# Designing a minibinder against a DUF7710 domain

A histidine on a strand near the C terminus marks this site on the DUF7710 domain-containing protein from Bacteroidota. The starting design was an 89-residue minibinder. All structures and changes in binding described here were computed, and none was measured.

Target sequence: MTEVWVFHGAGGRFTSGVFSTQAQAEVFINRYRLTGILTKYPVDSSAYDWAIQEKLFTPTKPAHYEAGFIQRFTTASQEHYHYDPDDLG

Starting design: SFMVVTLEVTERKKNQFLVVGRDEKGYVVFEMDLRYKRSGVHLLVLVYAELSEEEILELIKEAIEKVRELSPEIPKNPKLFVPIEILDN

Modelled complex:
């Protein structure tokens, strides 16, 4: 397994489900009509390291190597989908 | 003068878009996640370079116009939402 799908529900402080496939995650999301974000993550790689490897981010300043920056790092280029059962448009 | 940024738009799902802005060296400097909902246009903006407030606002305007080329039902001056989340840790 080289990737997982992580569902973070709206209003949740922590992730509420991890799935091997998008289809499996969608069974959960649709069954309970959930609102949130489903994001694909590589296994055993951080978002920071993955983004650098994929040439989506390049550290150019000392601040980019600091723990505070690395631990908060996110990118919208990770494949993700928003779910909202009350909005079909 | 403003930094030259090239914008590319990807539609992830109906009414869900990613705009990626790259500088002349190809480095990602700007990302905008856009969702078009009945309530209006919901944005998340990530900036990876030193851009002035004026440059960021201009990029947001340009990014929305790029999305409107793919999704013309989005009005010229949409109601914009930028959710603020306060984490109570």
């Amino acid at each position: 397994m080289t990737e997982v799908w992580v569902f973070h529900g709206a209003g949740g402080r922590f992730t509420s489900g991890v799935f091997s496939t998008q289809a499996q995650a969608e069974v959960f999301i649709n069954r309970y009509r959930l609102t949130g974000i489903l994001t694909k993550y590589p296994v055993d790689s951080s978002a920071y390291d993955w983004a650098i490897q994929e040439k989506l981010f390049t550290p150019t300043k000392p601040a980019h190597y600091e723990a505070g920056f690395i631990q908060r790092f996110t990118t919208a280029s990770q494949e993700h989908y928003h779910y909202d059962p009350d909005d079909l448009g | 003068s403003f930094m030259v940024v090239t914008l590319e738009v990807t539609e992830r799902k109906k009414n869900q878009f990613l705009v990626v802005g790259r500088d002349e060296k190809g480095y990602v400097v700007f990302e905008m996640d856009l969702r078009y909902k009945r309530s209006g246009v919901h944005l998340l903006v990530l900036v990876y370079a030193e851009l002035s407030e004026e440059e960021i606002l201009e990029l947001i305007k340009e990014a929305i116009e790029k999305v409107r080329e793919l999704s013309p039902e989005i009005p010229k001056n949409p109601k914009l939402f930028v959710p603020i989340e306060i984490l109570d840790n």

That histidine, His82, shares its strand with His80 and Tyr81. The target site also takes in a loop from Phe73 to Glu79, another around Phe57 and Thr58, and an acidic tail carrying Asp84 and Asp87. Every mutation was made in the binder, on the best design so far, here called the baseline.

## 1. Glutamine 16 to leucine

Gln16, on the binder's second strand, packed against target His82 and hydrogen-bonded to its backbone. With leucine there, the candidate ranked far lower and was dropped. It could not be placed reliably on the target. Leucine has similar bulk but no side-chain amide, so the missing hydrogen bond was a likely cause.

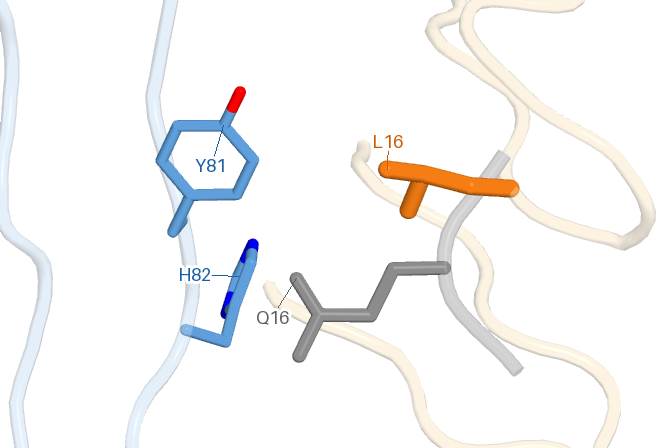
Glutamine 16 to leucine beside Tyr81 and His82, with the old side chain gray, the new one orange and target residues blue. Here and below, any dashes link polar atoms that lie close in one sampled model; the discussion ignores those that don't recur across predictions.

## 2. Glutamine 16 to methionine, arginine 35 to proline

Both Gln16 and Arg35, on the third strand, lay against target His82. Predicted affinity was lower, and the starting design remained the baseline. No dependable binding mode emerged. Methionine cannot replace the amide's hydrogen bonding and proline tends to disrupt strands, so either could have been responsible.

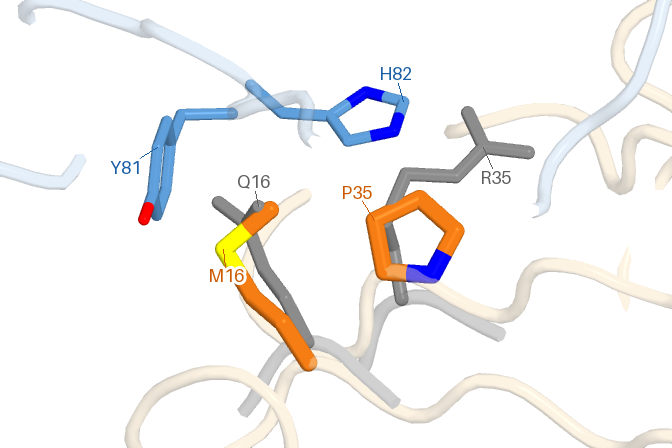
Glutamine 16 to methionine and arginine 35 to proline, near target Tyr81 and His82.

## 3. Glutamine 16 to aspartate

This mutation put a shorter, charged side chain where Gln16 met the backbone of target His82. The candidate was predicted to bind more weakly and was set aside. Its placement was again uncertain. Polarity alone seemed insufficient: all three replacements lacked glutamine's ability to both donate and accept hydrogen bonds.

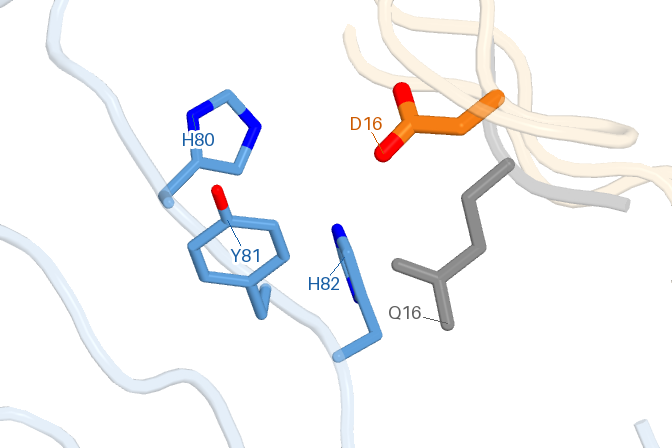
Glutamine 16 to aspartate, with target His80, Tyr81 and His82.

## 4. Lysine 13 to valine

On the first strand, Lys13 packed against target Tyr81 and hydrogen-bonded to the His82 backbone. The candidate ranked higher and became the baseline. Val13 kept the tyrosine contact without the hydrogen bond. Elsewhere, binder Arg12 settled against His80, the backbone of binder Tyr48 bonded to His64, and binder Val28 left Leu56. Valine favors strands, and may have offered the aromatic ring a steadier nonpolar surface.

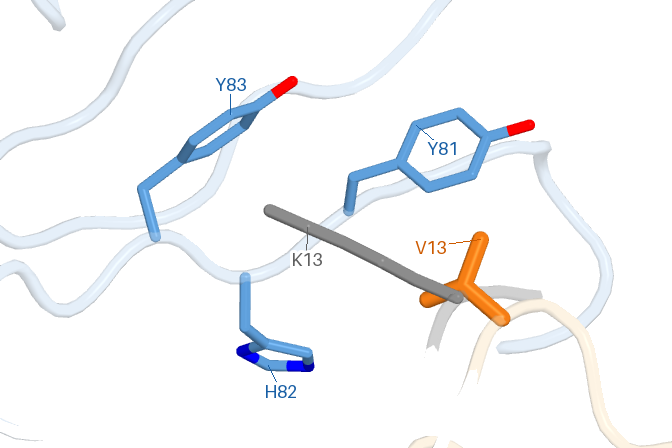
Lysine 13 to valine, next to target Tyr81, His82 and Tyr83.

## 5. Arginine 12 to phenylalanine

Arg12 lay across target His80 and Tyr81. Phenylalanine lowered the predicted affinity and was not kept. The ring touched His80 but not Tyr81, although binder Arg35 gained a hydrogen bond to His82. Arginine's reach and hydrogen-bond donors probably suited this polar edge better than a rigid ring.

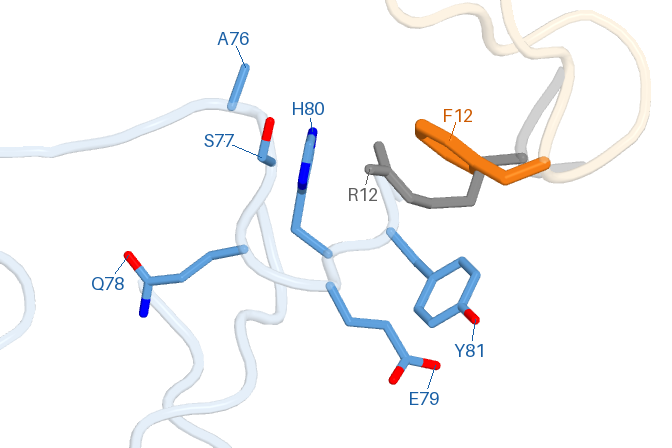
Arginine 12 to phenylalanine, with the target stretch from Ala76 to Tyr81.

## 6. Tyrosine 48 to phenylalanine, alanine 63 to glycine

Tyr48, in a binder loop, packed on target Phe57 and hydrogen-bonded to the Thr74 backbone, while its own backbone bonded to His64. Ala63, in the first helix, had no steady target contact. The pair was predicted to bind more tightly and was carried forward. Phe48 lost the Thr74 bond but kept the other contacts and added Phe73; Gly63 stayed clear of the target. A plain ring may fit this aromatic patch better, though neither mutation was tested alone.

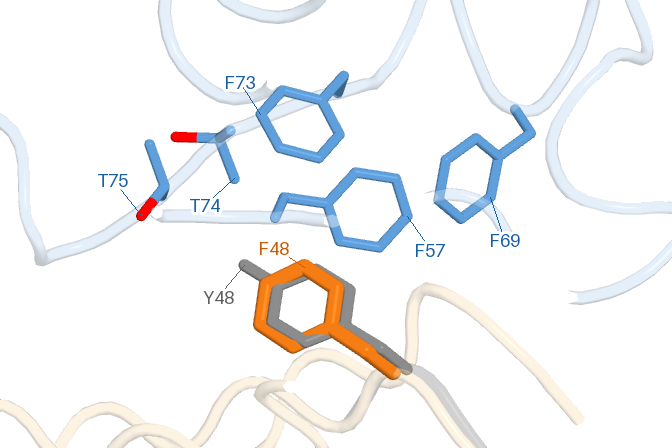
Tyrosine 48 to phenylalanine among target Phe57, Phe69, Phe73, Thr74 and Thr75.

## 7. Proline 83 to glutamate

Pro83, on the binder's fifth strand, made no lasting contact with the target. The ranking was essentially unchanged, so the baseline stood. Glu83 made none either, but binder Glu85 and Ile86 engaged target Arg72 and binder Val28 returned to Leu56. Binder Arg12 and Phe48 lost hydrogen bonds, perhaps canceling those gains.

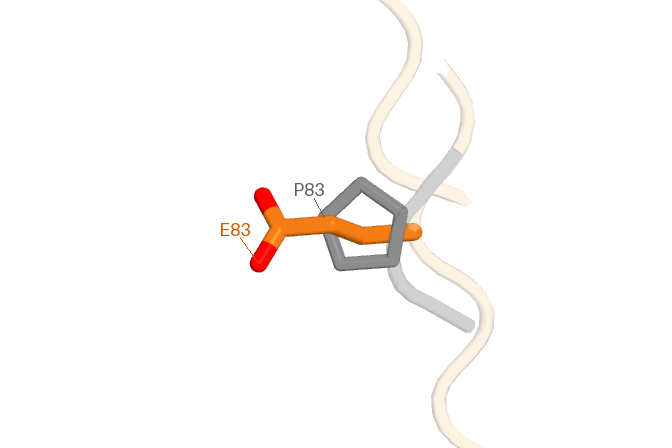
Proline 83 to glutamate, with no target residue close enough to draw.

## 8. Tyrosine 27 to histidine, aspartate 33 to threonine

Tyr27, in a loop, rested on target Thr58 and Thr60. Asp33, on the third strand, hydrogen-bonded to His80 and His82 and packed on His80. Predicted affinity fell sharply, and both mutations were discarded. His27 retained the threonine contacts, whereas Thr33 only grazed Ala76 and His80. The lost histidine bonds were the obvious suspect, but the pairing left the cause open.

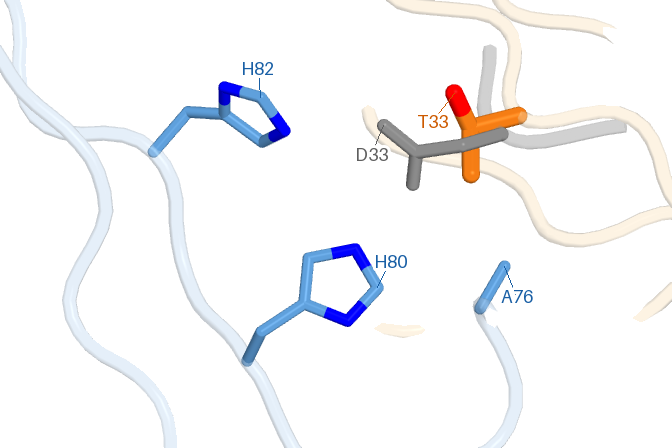
Aspartate 33 to threonine, facing target Ala76, His80 and His82.

## 9. Aspartate 33 to alanine

Here the carboxylate linking target His80 and His82 was removed on its own. The candidate ranked far below the baseline and was rejected. Ala33 scarcely reached Ala76 and His80, and binder Arg12 lost its packing on His80; a new bond from binder Arg35 to His82 did not compensate. Like the threonine result, this suggested that the histidines need a partner able to bridge them.

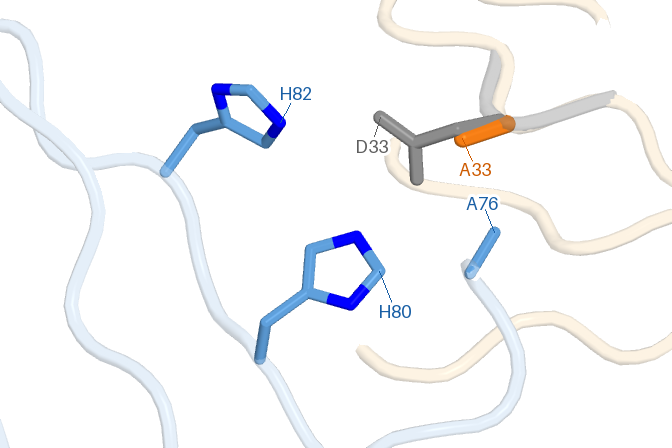
Aspartate 33 to alanine, with target Ala76, His80 and His82.

## 10. Valine 4 to threonine, glutamate 24 to lysine

Val4 and Glu24 sat in binder loops without steady target contacts. Predicted affinity stayed about the same, and the pair was not adopted. Neither new residue engaged the target, which probably explains why even a charge reversal passed unnoticed.

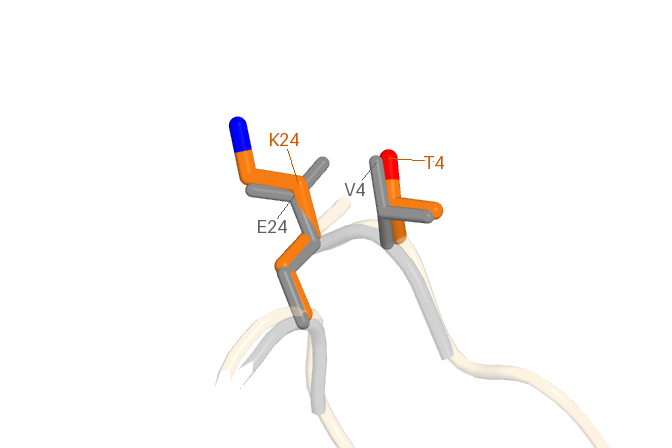
Valine 4 to threonine and glutamate 24 to lysine, with no target residue near enough to show.

## 11. Tyrosine 27 to leucine

The ring of Tyr27 spanned target Thr58 and Thr60. Leucine gave a candidate predicted to bind more weakly, so tyrosine stayed. Leu27 reached only Thr58, and binder Phe48 lost its backbone bond to His64, though binder Val28 regained Leu56. A broad, flat side chain may cover this loop better than a branched one.

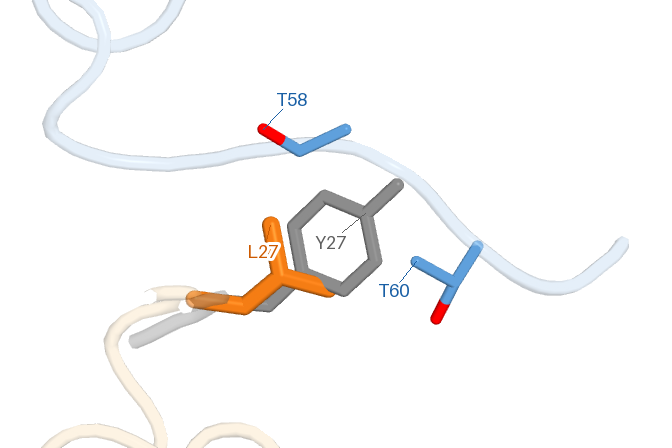
Tyrosine 27 to leucine over target Thr58 and Thr60.

## 12. Glutamate 31 to phenylalanine

From the third strand, Glu31 hydrogen-bonded to target Thr75, Ser77 and the Ala76 backbone, and packed on Thr75 and Ala76. The mutation ranked much lower and was abandoned. The model found no convincing arrangement of the complex. A carboxylate suits this cluster of hydroxyls and backbone groups, and a bulky ring would probably leave them unsatisfied.

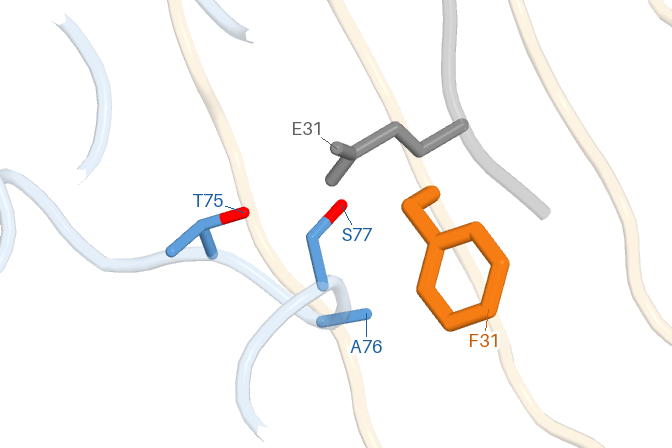
Glutamate 31 to phenylalanine against target Thr75, Ala76 and Ser77.

## 13. Lysine 37 to leucine, arginine 38 to proline

Lys37 formed a salt bridge with target Asp84 and packed on it and Asp87. Arg38 bonded to the Asp86 backbone and lay against Leu88. Predicted affinity was lower, leaving the baseline in place. Leu37 kept only the Asp87 contact, and Pro38 merely brushed that residue. Removing positive charge beside an acidic tail was plausibly costly, although proline might also have distorted the loop.

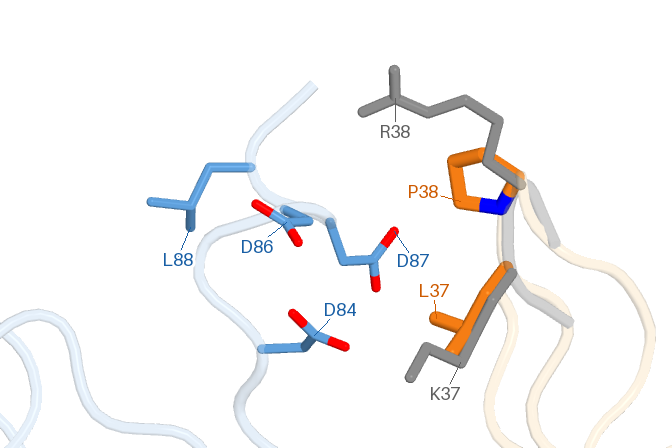
Lysine 37 to leucine and arginine 38 to proline, beside target Asp84, Asp86, Asp87 and Leu88.

## 14. Arginine 12 to glutamine, tyrosine 27 to glutamine

Arg12 now bonded to the target's Ala76 backbone as well as packing on His80 and Tyr81, while Tyr27 covered Thr58 and Thr60. This candidate ranked lower and went no further. Gln12 had no steady contact. Gln27 traded Thr60 for Phe57 and a bond to the Thr58 backbone, and binder Leu18, Leu46 and Phe48 each lost ground on the target. Both positions had already fared worse with single replacements, so both may have contributed.

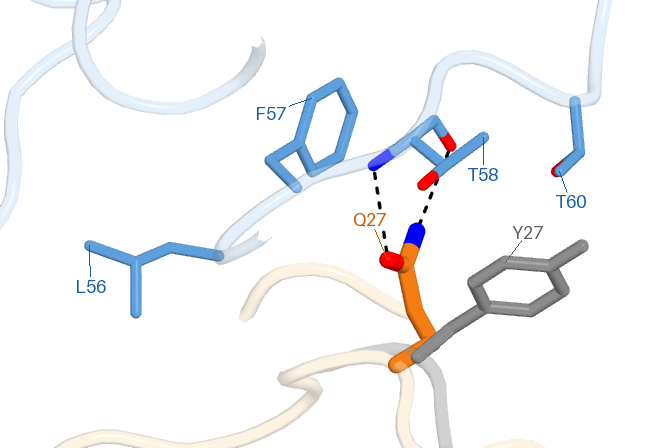
Tyrosine 27 to glutamine, with target Leu56, Phe57, Thr58 and Thr60.

## 15. Leucine 18 to isoleucine, phenylalanine 48 to methionine

Leu18, on the second strand, packed on target Ala76 and Ser77. Phe48 packed on Phe57 and Phe73, with its backbone bonded to His64. The candidate was predicted to bind far more weakly and was not retained. Its position on the target was unresolved. Losing the aromatic ring or branching closer to the backbone at position 18 could each have spoiled the fit.

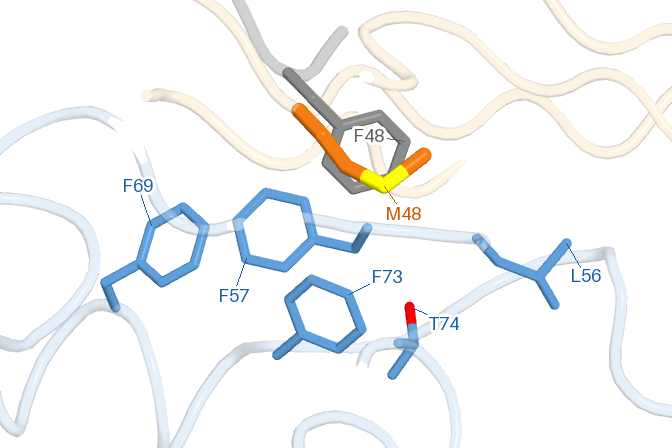
Phenylalanine 48 to methionine near target Leu56, Phe57, Phe69, Phe73 and Thr74.

## 16. Methionine 32 to glycine

Met32 lay between binder Glu31 and Asp33 but had no steady target contact. Predicted affinity was higher, and this became the new baseline. Gly32 had none either. Binder Arg12 gained a hydrogen bond to His80 and the backbone of binder Leu87 one to Arg72, while binder Leu18 and Leu46 slipped off Ser77 and Ala76, respectively. The strand may have relaxed slightly, but the contacts gave no clear explanation.

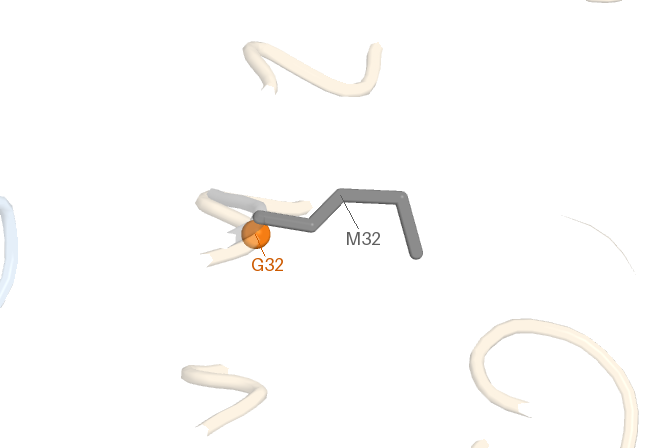
Methionine 32 to glycine, with no target residue within drawing range.

## 17. Tyrosine 27 to histidine, leucine 87 to glutamate

Tyr27 still rested on target Thr58 and Thr60, and the backbone of binder Leu87 bonded to Arg72. The pair ranked far lower and was dropped. No trustworthy complex was obtained. Both His27 candidates had now fallen steeply, but each carried another mutation, so histidine's share was unknown.

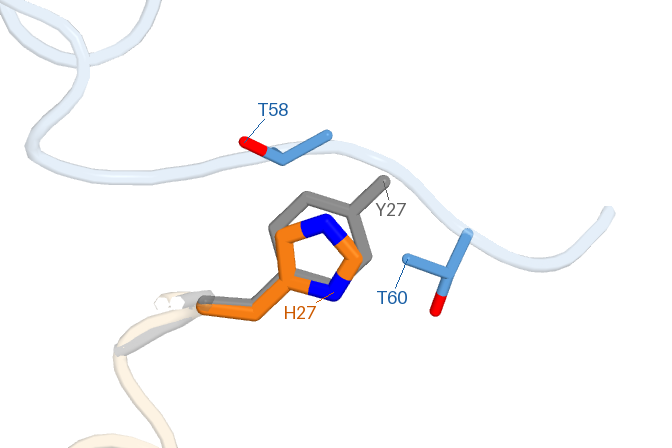
Tyrosine 27 to histidine, laid onto the earlier design's pose beside target Thr58 and Thr60.

## 18. Glutamate 11 to glutamine, proline 83 to glutamate

Neither Glu11, on the first strand, nor Pro83 touched the target consistently. Together the mutations were predicted to bind more tightly, and both were kept. The new side chains stayed off the target, yet binder Arg38 and Ser39 gained hydrogen bonds to Leu88 and Asp87, respectively. Arg38 lost a salt bridge to Asp87, and binder Tyr27 left Thr60. Glu83 alone had been neutral on an earlier baseline, so the apparently indirect gain could not be assigned to either mutation.

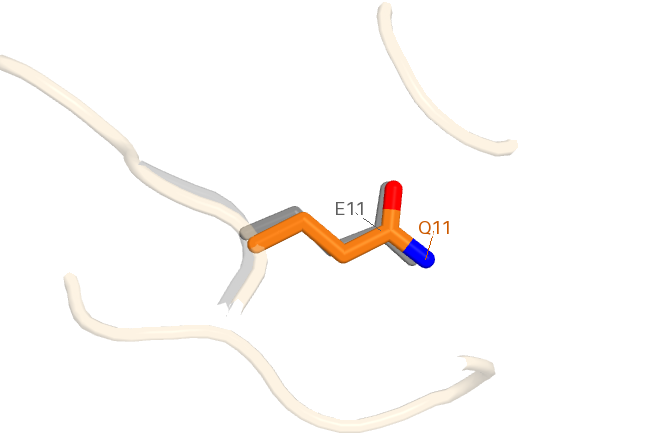
Glutamate 11 to glutamine, with no target residue close enough to appear.

## The final design

Candidate 18 was the best overall, ranking far above the start with a confidently modelled interface. It carried Gln11, Val13, Gly32, Phe48, Gly63 and Glu83.

Final sequence: SFMVVTLEVTQRVKNQFLVVGRDEKGYVVFEGDLRYKRSGVHLLVLVFAELSEEEILELIKEGIEKVRELSPEIPKNPKLFVEIEILDN

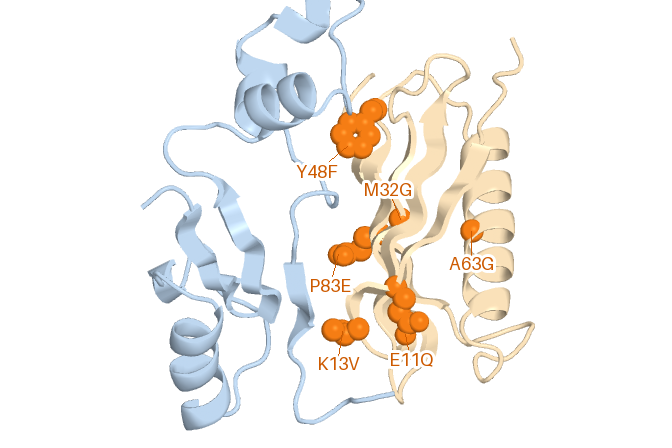
The final complex, with the target pale blue, the binder pale orange and side chains that differ from the start as orange spheres.

## What this target wants

The predictions favored a polar core: binder Asp33 bridging target His80 and His82, Glu31 bonding to the Thr75 to Ser77 loop, and Gln16 meeting the His82 backbone. Single replacements at these positions produced large predicted losses. They also favored a long, basic Arg12 beside His80 and, less certainly, Lys37 and Arg38 by the acidic tail.

Around that core, they favored a compact valine at binder position 13 against Tyr81, tyrosine at 27 over Thr58, and an aromatic ring at 48 against Phe57 and Phe73, although phenylalanine's advantage there was never isolated. Glycine at 32 helped without touching the target.

The main thing to avoid, on these predictions, is trading the core's hydrogen bonds for hydrophobic side chains. Replacing Tyr27 was never favored, and neither were the candidates with proline at binder position 35 or 38.